The target is a type II toxin-antitoxin system RelE/ParE family toxin from Hymenobacter: MVQVRWTSGAPEELAQVRDYARQLSPKYAEQLIERLIERTDALVNFIRLGRIVPEYGDAAVRELLDGRYRIMYEIVSEERVDIIHIHSTAKPLPDRE

The starting binder is a nanobody: QVQLQESGGGLVQAGGSLRVSCAASGRTSSAYAMAWFRQAPGKEREFLAAMDLVGDTEYGDSVRGRFTISRDYAKNSVDLQLDGLRPEDTAVYYCAAGKNWGSVGRASEVAYWGQGTQVTVSS

Predicted structure:
């Protein structure tokens, strides 16, 4: 079974997305966060589902797209992926850590 | 589908501290919220604390200020730091998980339980 883990700054970035969305609508914020997290469930079965992140050029670093958001993850092994960034498509990508 | 494994229980003297851990594996959406409960012999399971993936927390009234919930993202675990322990804190401590706060706030609504870890506080 593939393990999907949330690492690096991704939980904090998800919290920032929630906080911004709450300013528009608390209900929308809850639905958005639930939707973004649910998108990662497919990685349990399909670790290469996301496209290679163009900025990094590393086949192990991929992303799922959901509206304006990029859910970036790293394939650590065939049985583990790490969610490493939640990023708005309007913002520059931070340096990889 | 989520699998939960508690660890860190044991025997401790009154006034001491202990940290219990719960490692989760499986679908992230099924463990969005994680919580700790405890059950002393002859009592119902009592809610202690909960934390969601983004770090929001909730505490039961009986433990507020003494117990601290935290998340270790690198280990995919949720920990409960037990400070100021007293003999009445003696119980089996259970990890719980669910996709929302309703799934972990009440024992009857919990979707996933761990097997429990025993904490014993001696006088």

The site is largely helical. The binder's CDR1 loop lies against target W6, I33, I37, E38 and D41, while CDR2 reaches target W6, L14, A15, R18, R22 and I37. Framework residues meet target R5 and P11. All structures and binding effects described here come from computation, not from experiment.

The first variant combines R27->K in CDR1 with D56->M in CDR2, and is predicted to diminish binding. In the parent sequence, binder R27 forms a salt bridge with target D41, and binder D56 pairs with target R18 and R22. Lysine keeps a positive charge, whereas methionine removes a negative one. Lost charge pairing is a plausible cause, but the variant cannot be placed reliably and the two effects are not separated.

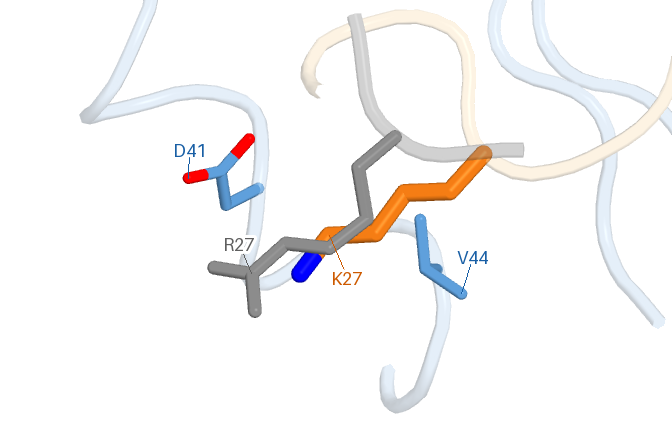
R27->K beside target D41 and V44, with the old side chain in gray, the new one in orange and target residues in blue. These views use one predicted model apiece and draw its polar contacts as dashes; some don't hold up in repeat predictions, and the text doesn't count them.

With V54->Y in CDR2, the modelled interface deteriorates. Valine rests against target L14, A15 and R18 on a helix face. Tyrosine yields no dependable binding geometry, perhaps because its large, rigid ring fits this surface poorly.

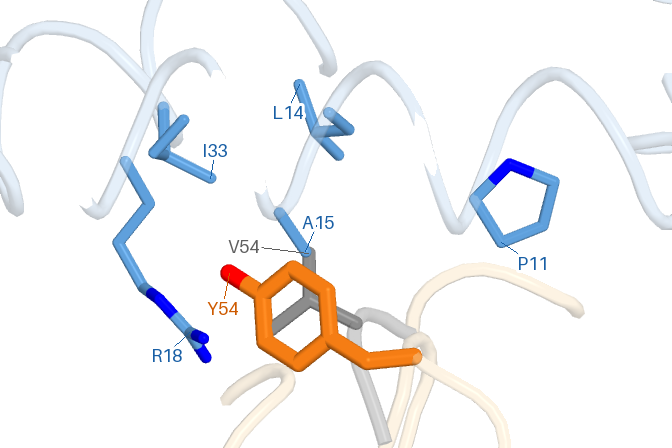
V54->Y near target P11, L14, A15, R18 and I33.

The single mutation D56->L is disfavored by the calculation. Leucine cannot replace the aspartate's salt bridges to target R18 and R22, and the binder's placement becomes uncertain. This basic patch appears to prefer an acidic partner to a hydrophobic one.

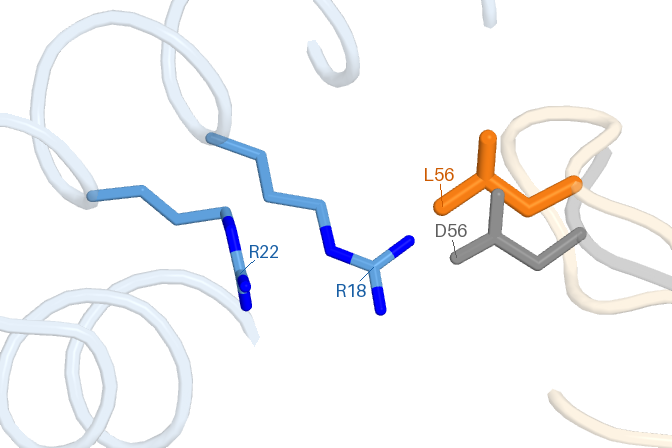
D56->L with target R18 and R22.

The mutation V54->L is predicted to boost binding greatly. Leucine touches target L14, A15 and R18 just as valine does, while binder Y32 loses contact with target I33. One extra carbon probably fills the same space more snugly, without the bulk of tyrosine. This variant becomes the parent sequence.

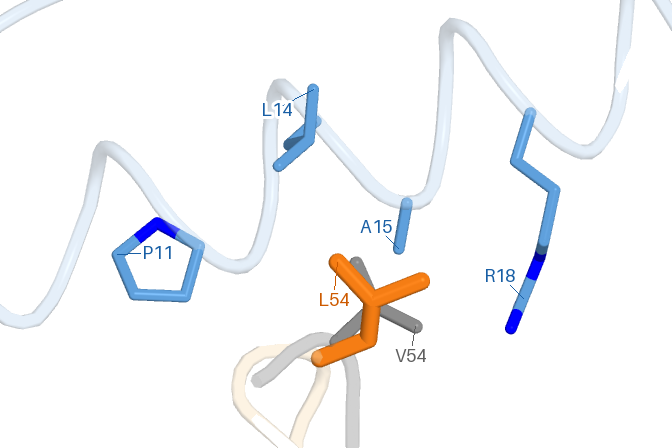
V54->L against target P11, L14, A15 and R18.

Pairing R27->H with K99->R in CDR3 is predicted to destabilize the complex. Binder position 99, previously without a stable contact, gains a salt bridge to target D41, and position 27 moves from target D41 to M1 and V44. The binder shifts, and its T28 loses packing against target W6 and I37 and a backbone hydrogen bond to D41. The new salt bridge seems not to repay these losses.

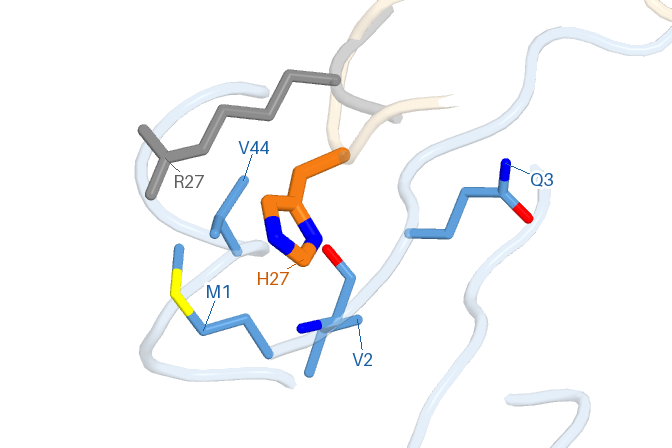
R27->H near target M1, V2, Q3 and V44, with the old binder superimposed on the new pose.

When S29->D and Y32->F are made together in CDR1, the modelled interface deteriorates sharply. In the parent sequence, serine hydrogen-bonds to target D41 and tyrosine leans on target I37. The variant has no trustworthy docked arrangement. Repulsion between the new aspartate and target D41 is a likely factor, although losing the tyrosine hydroxyl may also matter.

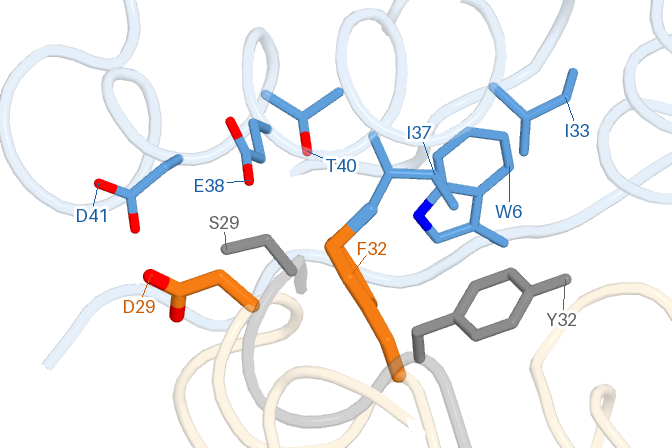
S29->D and Y32->F with target W6, I33, I37, E38, T40 and D41.

A variant carrying T28->I and the reversion L54->V is strongly disfavored by the calculation. Binder T28 normally sits against target W6 and I37, with its backbone bonded to D41, but the new contacts cannot be assigned with confidence. Giving up leucine beside target L14, A15 and R18 probably explains part of the loss, so isoleucine cannot be judged separately.

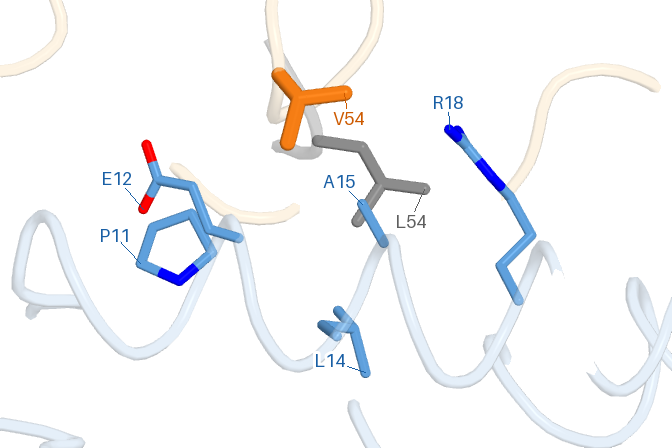
L54->V near target P11, E12, L14, A15 and R18.

In CDR3, S108->D is predicted to diminish binding. Neither side chain holds a lasting contact with the target, although binder Y73 loses its packing against target W6. The local contacts do not explain this distant effect.

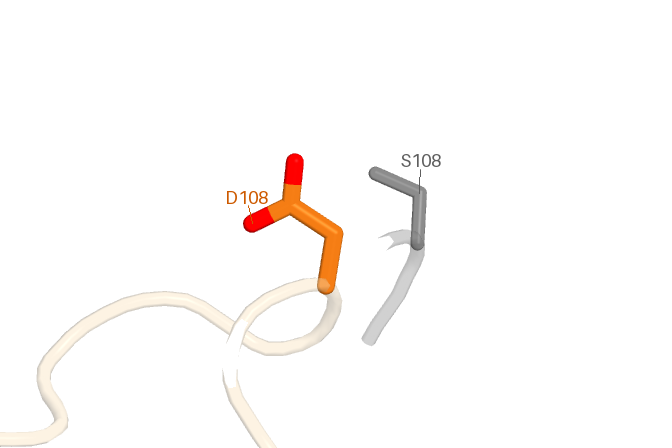
S108->D, with no target residue close enough to draw.

Combining R27->H with G102->R in CDR3 is predicted to stabilize the complex. Histidine keeps the contact that R27 makes with target D41 and adds V44, while position 102 has no persistent target contact before or after. The compact ring may suit this spot, but neither mutation is isolated. The contrast with the earlier R27->H variant suggests that the accompanying mutation matters. Both changes enter the parent sequence.

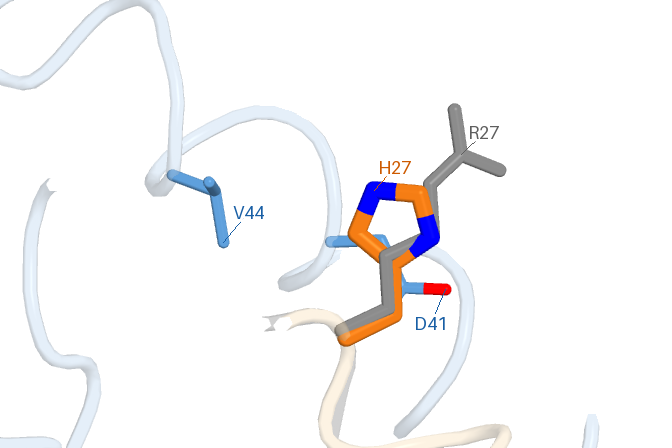
R27->H beside target D41 and V44.

The pair S29->N and L54->F is predicted to diminish binding greatly. Phenylalanine retains leucine's partners, target L14, A15 and R18. Asparagine trades serine's packing on target E38 for V4, and hydrogen-bonds to target W6, T40 and D41. The binder moves, gaining hydrogen bonds to the target backbone at V4 and W6, but binder H27 leaves target D41 and binder T28 leaves target W6 and I37. The added polar contacts apparently cannot make up for the original packing.

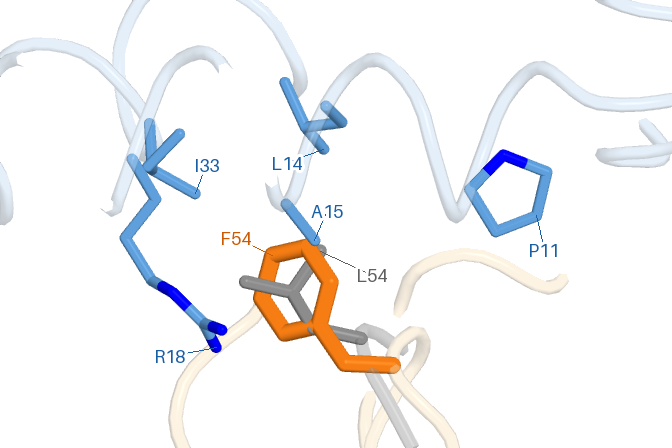
L54->F with target P11, L14, A15, R18 and I33.

With S29->L and L54->I, the modelled interface deteriorates severely. No reliable orientation emerges. Leucine lacks the hydroxyl that serine offers target D41, and isoleucine branches nearer the backbone than the leucine it replaces, which may alter the fit against target L14, A15 and R18. Either change could be responsible.

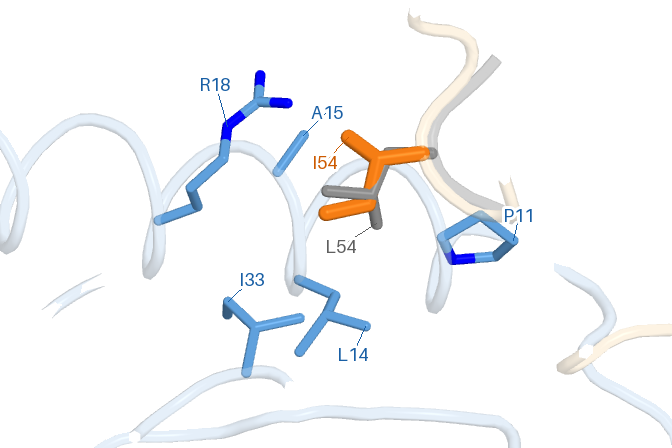
L54->I near target P11, L14, A15, R18 and I33.

Introducing H27->Y alongside S29->L is predicted to destabilize the complex greatly. Binder H27 lies against target D41 and V44, and binder S29 touches E38 and bonds to D41, but their replacements cannot be positioned reliably. Every variant that replaces S29 fares much worse, which suggests a need for a small polar residue, although each carries a second mutation.

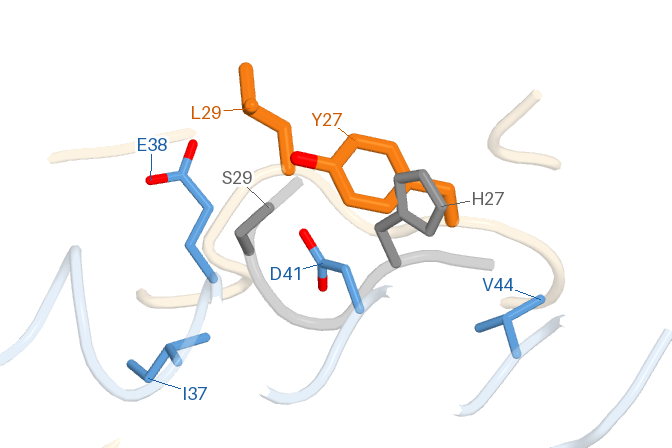
H27->Y and S29->L near target I37, E38, D41 and V44, with the variant superimposed on the earlier pose.

The combination of D56->Q and N100->T is disfavored by the calculation. Aspartate forms a salt bridge with target R18, whereas neutral glutamine finds no stable partner. Position 100, in CDR3, has no sustained contact in either form. Loss of the charge is the simplest reading, and it agrees with the methionine and leucine variants at position 56.

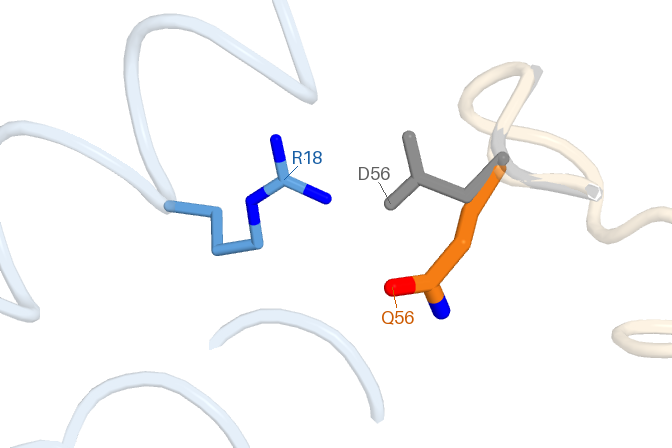
D56->Q beside target R18.

Together, T28->E and K99->R are predicted to diminish binding severely. Threonine's packing on target W6 and I37 and its backbone bond to D41 give way to a glancing contact between glutamate and target V4. Binder position 99 loses its faint touch on target E34. A charged side chain probably suits the hydrophobic patch poorly, though K99->R may contribute.

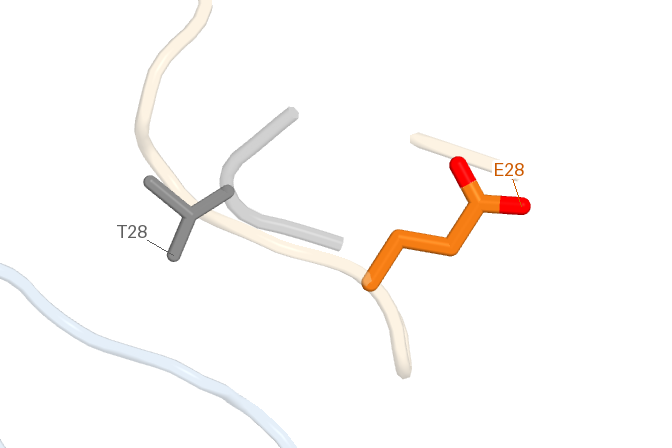
T28->E, with the old binder superimposed on the new pose and no target residue near enough to draw.

With T57->S in CDR2 and G105->L in CDR3, the modelled interface improves. Neither position engages the target consistently before or after, so the contacts leave the gain unexplained. An effect on loop shape is possible. Both mutations are carried into the parent sequence.

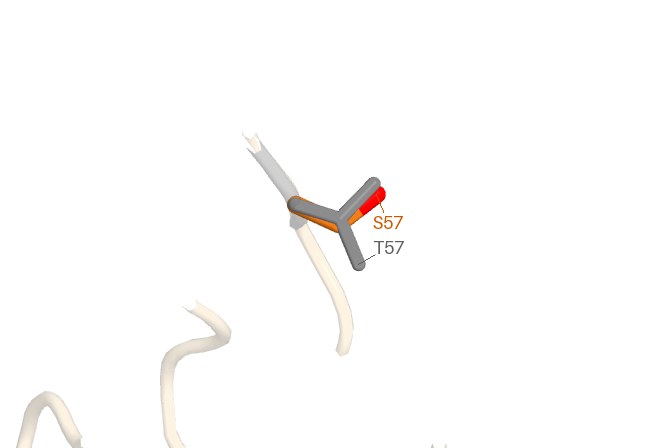
T57->S, with no target residue within drawing range.

The CDR2 mutation L53->F is strongly disfavored by the calculation. Phenylalanine keeps leucine's contacts with target W6 and I37 and adds L14, while binder L54 gains target I33. However, binder T28 loses target W6. The larger ring may crowd a surface that CDR1 and CDR2 share, so a wider reach need not mean a better fit.

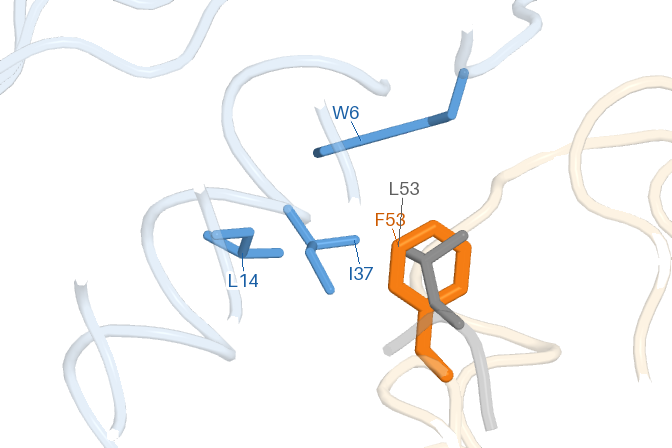
L53->F against target W6, L14 and I37.

The best design overall carries R27->H, V54->L, T57->S, G102->R and G105->L. The calculation favors it greatly over the starting nanobody, and its interface is predicted with confidence.

Its sequence is: QVQLQESGGGLVQAGGSLRVSCAASGHTSSAYAMAWFRQAPGKEREFLAAMDLLGDSEYGDSVRGRFTISRDYAKNSVDLQLDGLRPEDTAVYYCAAGKNWRSVLRASEVAYWGQGTQVTVSS

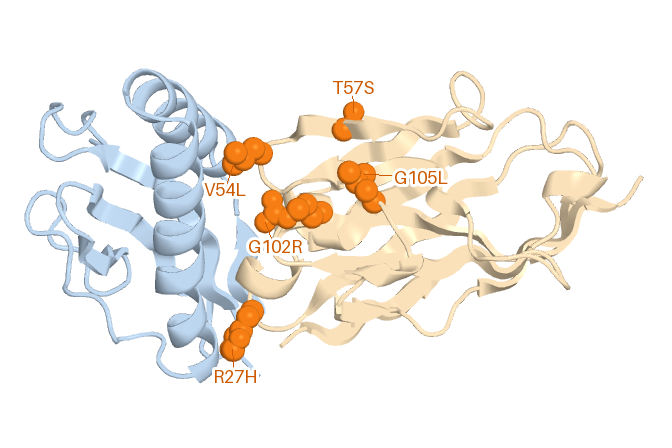
The final complex, with the target in pale blue, the binder in pale orange and side chains that differ from the start as orange spheres.

The predictions favor a binder that covers the target's hydrophobic surface with medium-sized side chains and meets the nearby charges with polar partners. Binder T28 and L53 share target W6 and I37, supported by binder Y32 on I37 and Y73 on W6 and P11, while the backbone of binder A74 bonds to target R5. Leucine at position 54, against target L14, A15 and R18, is the only gain traced to a single mutation. Around target D41, the favored arrangement keeps the small hydrogen-bonding S29 and the backbone bond from T28, with H27 also reaching target V44. Position 56 is best left acidic, facing target R18.

The predictions argue against aromatic rings at positions 53 and 54, neutral residues at 56 and aspartate at 108. On the less direct evidence of paired mutations, they also discourage larger or charged residues at 28 and 29, arginine at 99, and new contacts that come at the cost of T28's packing on target W6 and I37.